# Minibinder design review: a cupin type-2 domain-containing protein

The target is a cupin type-2 domain-containing protein from the Rhizobium/Agrobacterium group.

Target sequence: MMSNSFVKMHGGEEAKRFFVLGDRVERRLRISGTWLNIFDVTVPSGSRTPKHAHASPEVFRILEGSLTIWRLTDNGPEEIEASAGDIVTIPPFMVHGYANRGTSPAVFSAVVDLEMAEFIEAEGATEPPKTSPSTETIARMTAAANAYGITILAA

Starting binder sequence: MALDFVDEEEMFIAGKILEKAIRMLKREGYNVEGKTLTDGLEKTGKPAKEITDEEIDELVEYVKKKIEEEEKR

Co-folded model of the target and the binder:
Amino acid sequence: MMSNSFVKMHGGEEAKRFFVLGDRVERRLRISGTWLNIFDVTVPSGSRTPKHAHASPEVFRILEGSLTIWRLTDNGPEEIEASAGDIVTIPPFMVHGYANRGTSPAVFSAVVDLEMAEFIEAEGATEPPKTSPSTETIARMTAAANAYGITILAA
Amino acid sequence: MALDFVDEEEMFIAGKILEKAIRMLKREGYNVEGKTLTDGLEKTGKPAKEITDEEIDELVEYVKKKIEEEEKR
């Protein structure tokens, strides 16, 4: 049977799991030979991303908790407070980031392209981090991201 | 901090250039990879604010050439 159907992935024990800068990232859908990838992201209280930009558009569907999403728009910086049920989009190459400023985890579903998925799978850790990453580790991740067309701004 | 503002301005302007290039490429039927785009822009060696419309056209042609080379494999 030589079908190119998508692989349906479930959460829990069978889900492919990664940790990117302390966020738990779980692959839910990957369709071979396509750009379509869906990950669920669990953002611990206090976690944040650096500001970054990439060709992949992103669709975030907030599933649980609240997430502050920062975007650099034509009218300057914008913060969006998103909660369960909300959808936030990131156009190609818009500078953005997110943070969980609440006291409980936030969870969102992210639709991303192949390059972003490949970055997550190549650079994601298999174990939760014990400590904050060093300056050298952040620099290496920044350089690694560039190989996937992702630009990370200095923190 | 303050470093983010300098990097943010460059990235904002570069982002607008790259998004415009994506639209031009898609109009011609190309499937565009982000790395090819960012590589093309980096080859100019210029700050984003100094890149002209003619140089954006050159970026688009560079990317088309790279995609066509890769698709012939």

All structures and binding changes described here are computational predictions, not measurements.

## 1. E19->Y

The mutation E19->Y, in the binder's first helix, is predicted to strengthen binding over the starting design. The glutamate only grazes target P92 and F93, whereas tyrosine rests against target P91 and P92. Aromatic rings pair well with proline rings, which may explain the gain. This variant becomes the reference, the design on which further mutations are made and judged.

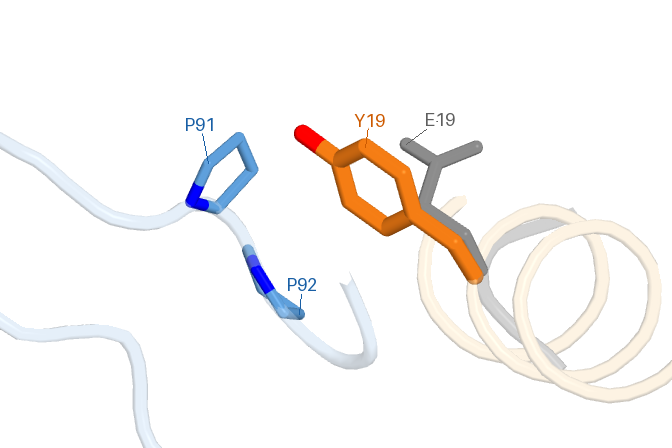
E19->Y beside target P91 and P92, with the old side chain in gray, the new one in orange and target residues in blue. The close-ups each come from a single predicted structure, whose polar contacts are dashed; the discussion ignores those that don't recur across predictions.

## 2. L18->K

L18->K is predicted to be strongly deleterious. In the reference, this helix 1 leucine lies against target F93; with lysine, the binder cannot be placed reliably. A charged side chain is probably a poor substitute at this hydrophobic contact, and L18 stays.

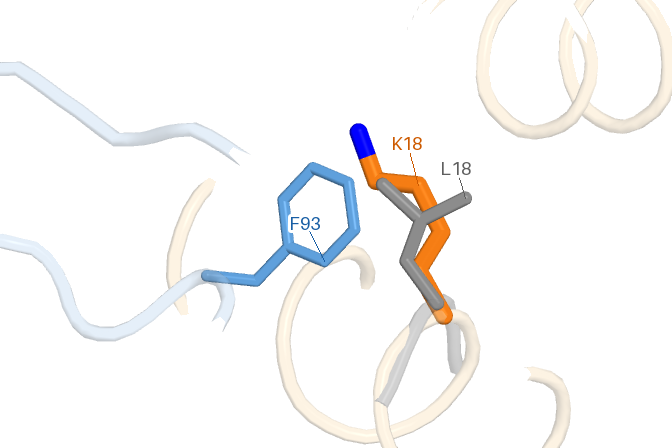
L18->K beside target F93.

## 3. I22->S

I22->S, further along helix 1, is predicted to be neutral. Serine gives up most of the isoleucine's contact with target F93, and binder T38 also leaves that ring. Binder Y19 and L37 now meet it instead, which may compensate. The reference is unchanged.

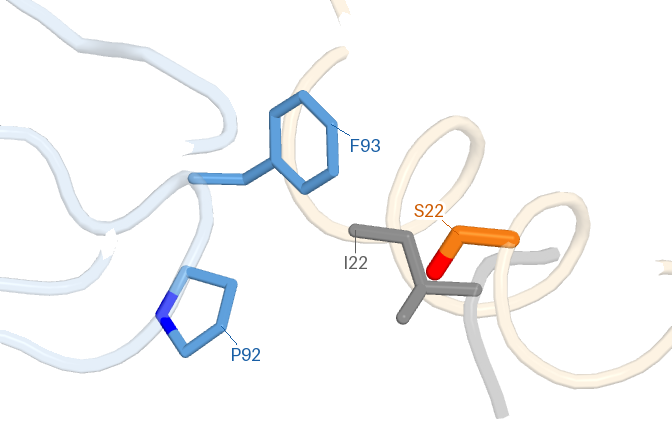
I22->S with target P92 and F93.

## 4. K35->Y

The K35->Y variant ranks far lower and is set aside. In helix 2, K35 hydrogen-bonds through its backbone to target E115 and leans on target A147. Tyrosine could in principle keep the backbone bond, so the lack of a credible modelled complex suggests that its bulky ring fits poorly or that the lysine's charge matters.

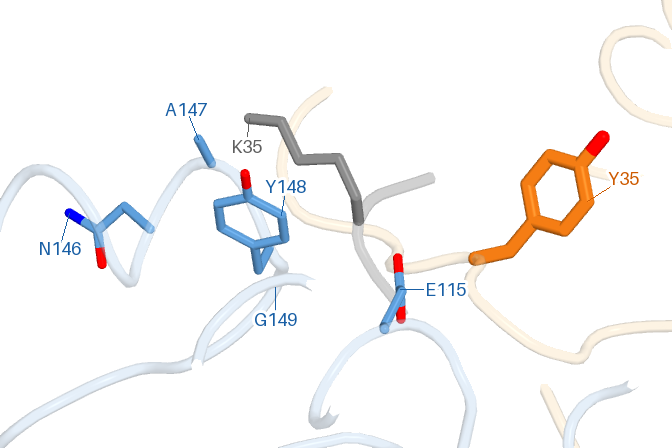
K35->Y overlaid on the reference pose, with target E115 and N146 to G149.

## 5. M11->Q

M11->Q is expected to reduce affinity sharply. The methionine reaches from helix 1 into a largely nonpolar site formed by target H52, V95, T151 and L153. Glutamine is similar in length but yields no dependable binding mode, plausibly because its amide is costly to bury. M11 is retained.

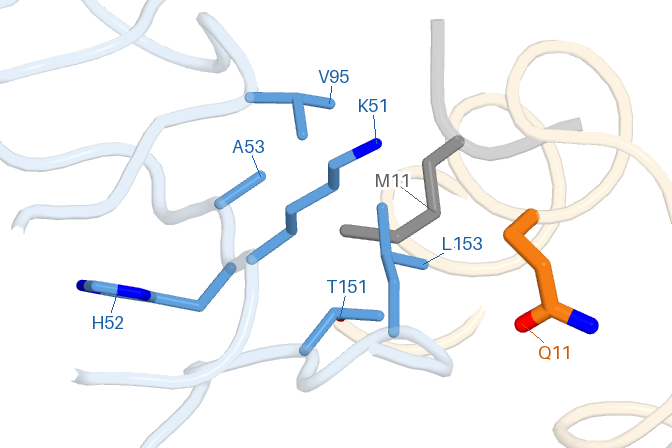
M11->Q among target H52, V95, T151 and L153.

## 6. L18->R

L18->R is predicted to be very harmful and is dropped. With arginine replacing the leucine that covers target F93, the binder's placement becomes uncertain. Arginine can stack on aromatic rings, but this result and the lysine variant both suggest a preference for a compact, nonpolar side chain.

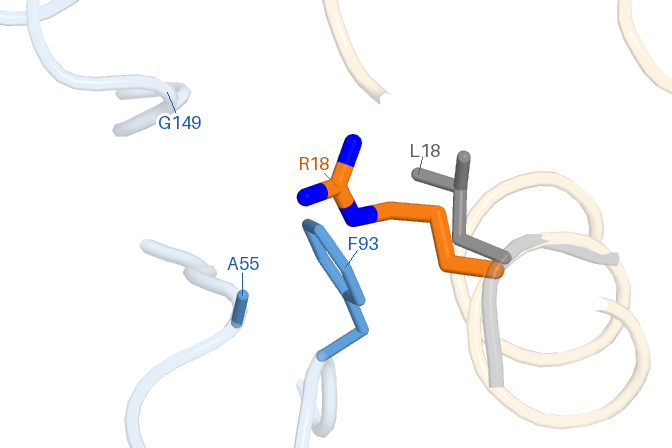
L18->R overlaid on the reference pose, with target A55, F93 and G149.

## 7. K35->M and T38->Q

Together, K35->M and T38->Q are predicted to weaken binding greatly. In the reference, these helix 2 residues meet target E115 and A147 (from K35) and target F93 and G149 (from T38). One mutation removes a charge and the other lengthens a short side chain. Either could explain why no convincing complex emerges, and neither is kept.

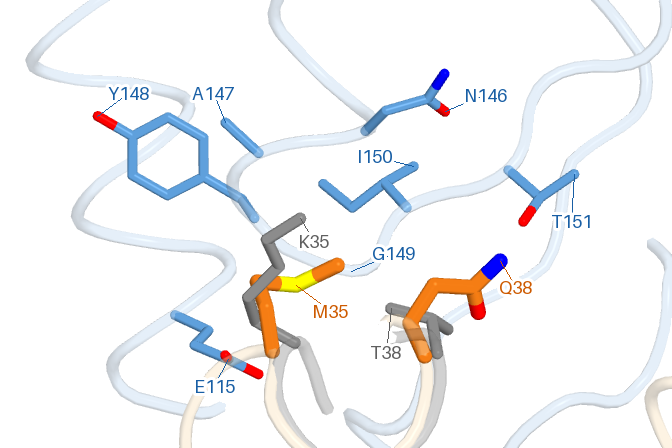
K35->M and T38->Q overlaid on the reference pose, with target E115 and N146 to T151.

## 8. F12->S

With F12->S, the design ranks much lower. The phenylalanine on helix 1 spreads across target L72, T73 and D74, a surface that serine is too small to cover. Losing that packing is the likely reason the variant has no well-defined position on the target. F12 stays.

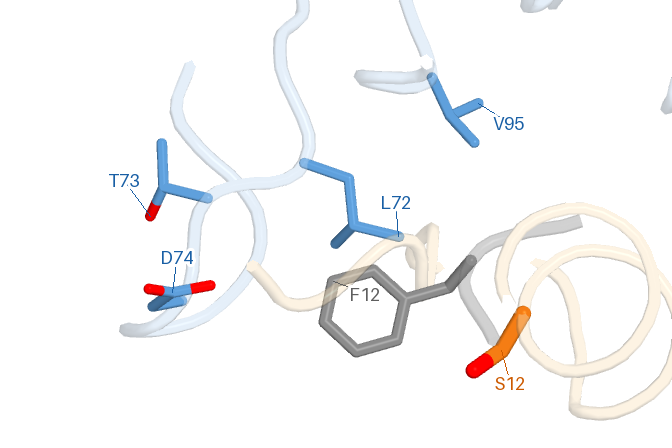
F12->S with target L72, T73, D74 and V95.

## 9. K16->W and K35->T

The pair K16->W and K35->T is predicted to be highly deleterious and is discarded. Tryptophan cannot form the salt bridge that K16, on helix 1, makes with target D74. Threonine puts a short, branched side chain where K35 meets target E115 and A147. The modelled complex is unreliable, and the two effects cannot be separated.

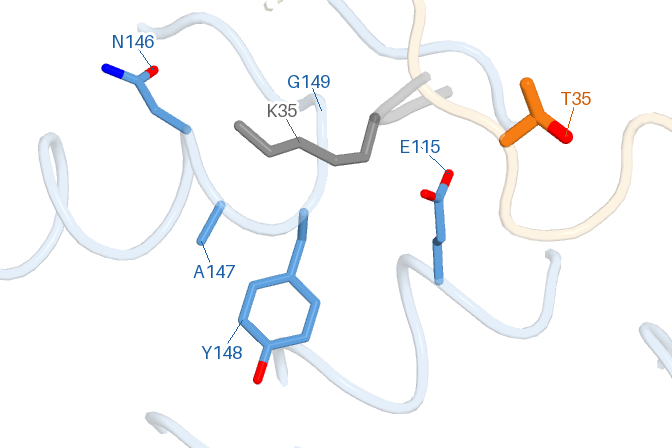
K35->T overlaid on the reference pose, with target E115 and N146 to G149.

## 10. Y19->L and K35->H

Combining Y19->L with K35->H is expected to reduce affinity substantially. Leucine removes the aromatic ring lying on target P91 and P92, while histidine offers less reach and charge than lysine near target E115 and A147. With no trustworthy structure, neither mutation can be singled out. The reference stands.

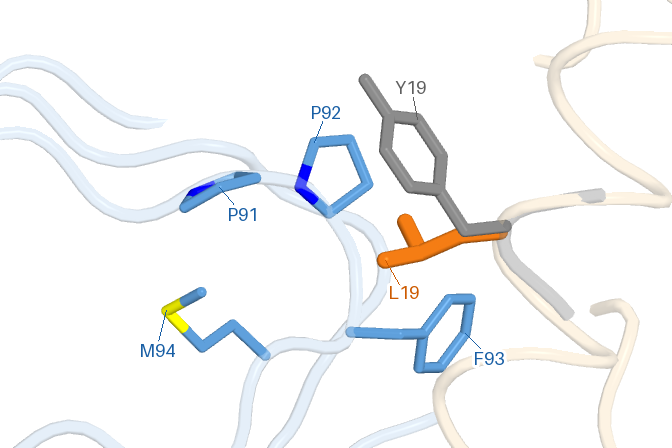
Y19->L overlaid on the reference pose, with target P91 to M94.

## 11. I22->S and E33->R

I22->S together with E33->R is predicted to be beneficial. Binder E33, in the loop before helix 2, holds a negative charge close to target E115. Arginine replaces that repulsion with salt bridges to target E115 and E118. Near the binder's N-terminus, A2 also gains contact with target N146, and L3 and F5 with target T151.

S22 again only brushes target F93. Since I22->S alone is predicted to be neutral on the same reference, the charge reversal probably supplies the gain. Both mutations enter the new reference.

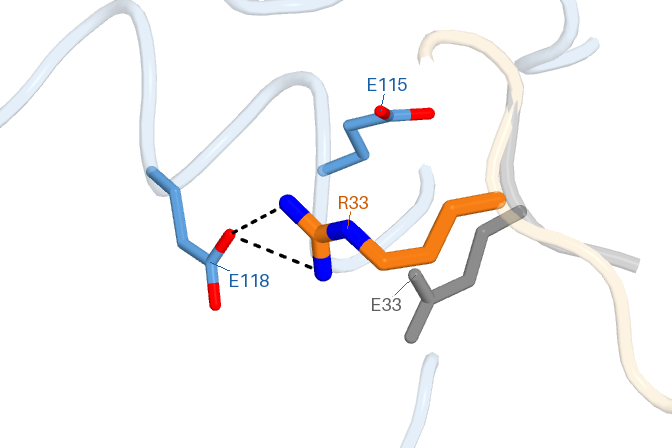
E33->R with target E115 and E118.

## 12. F5->L and G40->F

The variant carrying F5->L and G40->F ranks lower. In the binder's N-terminal loop, F5 sits against target T151 and forms main-chain hydrogen bonds with target I152 and A154. Leucine holds none of these, and binder A2 and L3 lose contacts too. Position 40, in helix 2, has no consistent target contact before or after. The loosened loop is a plausible cause, though an indirect effect of F40 cannot be excluded. Neither mutation is kept.

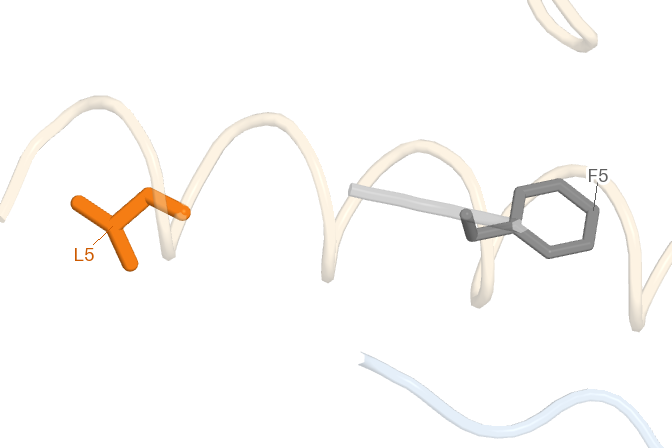
F5->L, with the reference binder overlaid on the variant's pose and no target residue near enough to draw.

## 13. K35->D

K35->D is predicted to weaken binding severely. In this reference, K35 lies along target N146, A147 and G149, with its backbone still bonded to target E115. Aspartate is shorter and would bring a negative charge near that glutamate, either of which may account for the binder's uncertain placement. K35 remains.

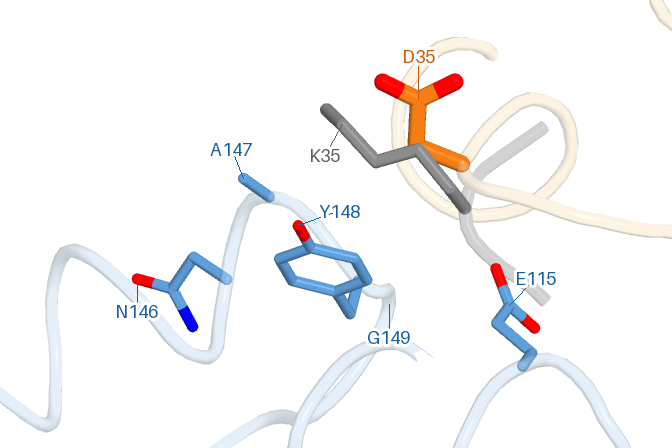
K35->D overlaid on the reference pose, with target E115 and N146 to G149.

## 14. D4->T

D4->T is expected to enhance affinity. The aspartate, in the N-terminal loop, makes only glancing contact with target T142, N146 and I152. Threonine, which offers both a methyl and a hydroxyl group, nestles against target T142 and A154 and hydrogen-bonds to N146. Binder L3 also gains a main-chain hydrogen bond with target I152, suggesting a better seated loop. This variant becomes the reference.

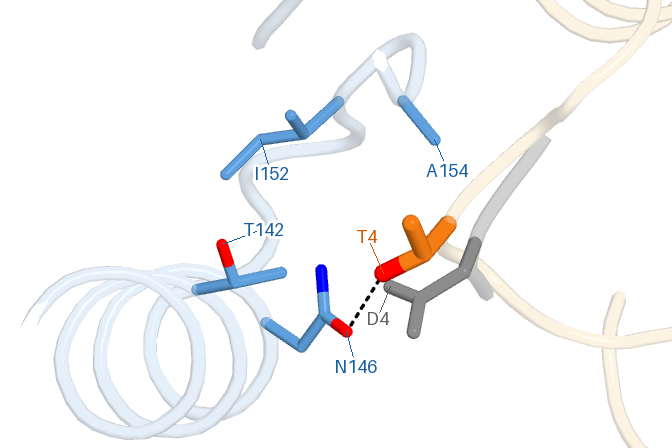
D4->T with target T142, N146, I152 and A154.

## 15. F5->G

F5->G is predicted to be harmful and is not adopted. Glycine loses the packing against target T151 and the main-chain bonds to target I152 and A154, keeping just a faint contact with A154. Neighboring binder L3 and T4 lose hydrogen bonds as well. The phenylalanine side chain therefore seems to help hold the loop's backbone in place.

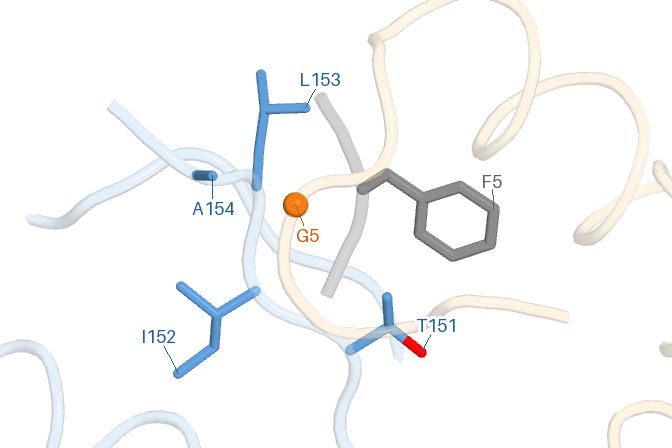
F5->G with target T151 to A154.

## 16. F5->W

F5->W ranks lower than the reference, so F5 stays. Tryptophan finds no stable contact with the target, binder L3 lets go of target T151 and I152, and binder T4 leaves target T142. Aromatic character alone appears insufficient: the position seems to need phenylalanine's size and shape.

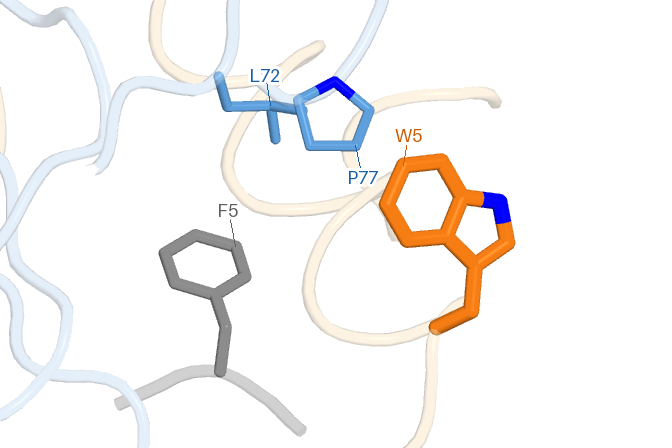
F5->W, with the reference binder overlaid on the variant's pose, near target L72 and P77.

## 17. G34->K

A large loss of affinity is predicted for G34->K. At the start of helix 2, the glycine's backbone hydrogen-bonds to target E115. That close approach may leave no room for a long side chain, although the lysine variant's structure is too uncertain to confirm a clash. G34 is kept.

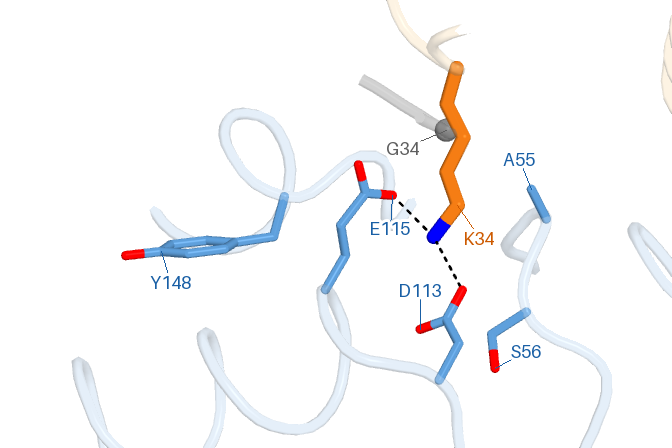
G34->K with target A55, S56, D113, E115 and Y148.

## 18. L18->R

L18->R, now on the reference that includes T4, S22 and R33, is predicted to be deleterious. Arginine keeps the contact with target F93, but binder L3 loses its main-chain bond to target I152, and binder T4 loses target T142 and N146. The local contacts do not explain these distant changes. The penalty is milder than in variant 6, perhaps because the added interactions help hold the binder in place. L18 is retained.

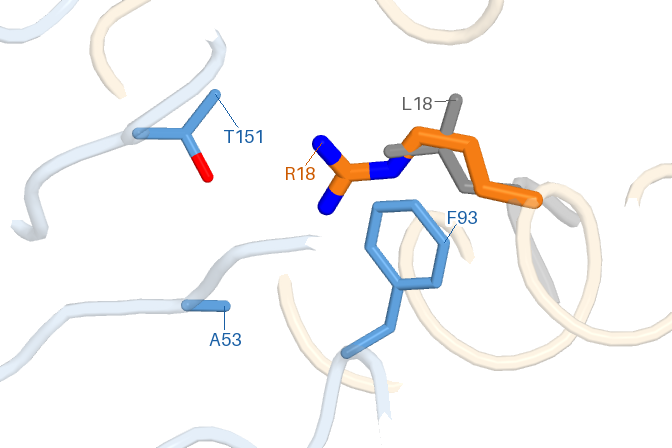
L18->R with target A53, F93 and T151.

## Final design and target preferences

The best design is variant 14, which carries D4->T, E19->Y, I22->S and E33->R. It ranks far higher than the start, and its interface is predicted with confidence.

Final binder sequence: MALTFVDEEEMFIAGKILYKASRMLKREGYNVRGKTLTDGLEKTGKPAKEITDEEIDELVEYVKKKIEEEEKR

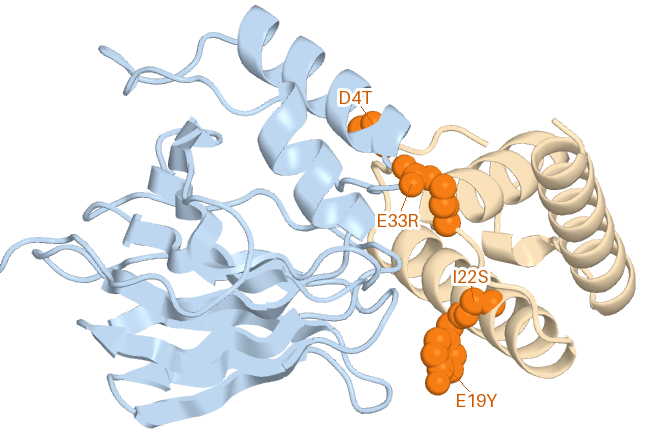
The final complex, with the target in pale blue, the binder in pale orange and side chains that differ from the start as orange spheres.

On helix 1, the predictions favor nonpolar and aromatic side chains: M11 in the site around target V95 and L153, F12 across target L72 to D74, L18 on target F93, and Y19 against target P92 and F93. The polar or charged replacements tried at binder positions 11, 12 and 18 are disfavored, while position 22 tolerates serine. Salt bridges from binder E8 to target K51 and from binder K16 to target D74 accompany this face, though neither is tested in isolation.

Near the acidic target residues E115 and E118, the predictions favor arginine over glutamate at binder position 33, followed by G34 and K35. Every variant that replaces K35 ranks far lower, although only tyrosine and aspartate are tested alone.

In the N-terminal loop, they favor threonine at position 4 and phenylalanine at position 5, with the binder's backbone paired to target I152 and A154. The changes to avoid, by these predictions, are a much smaller or larger residue at position 5, a long side chain at position 34, and negative charge near target E115.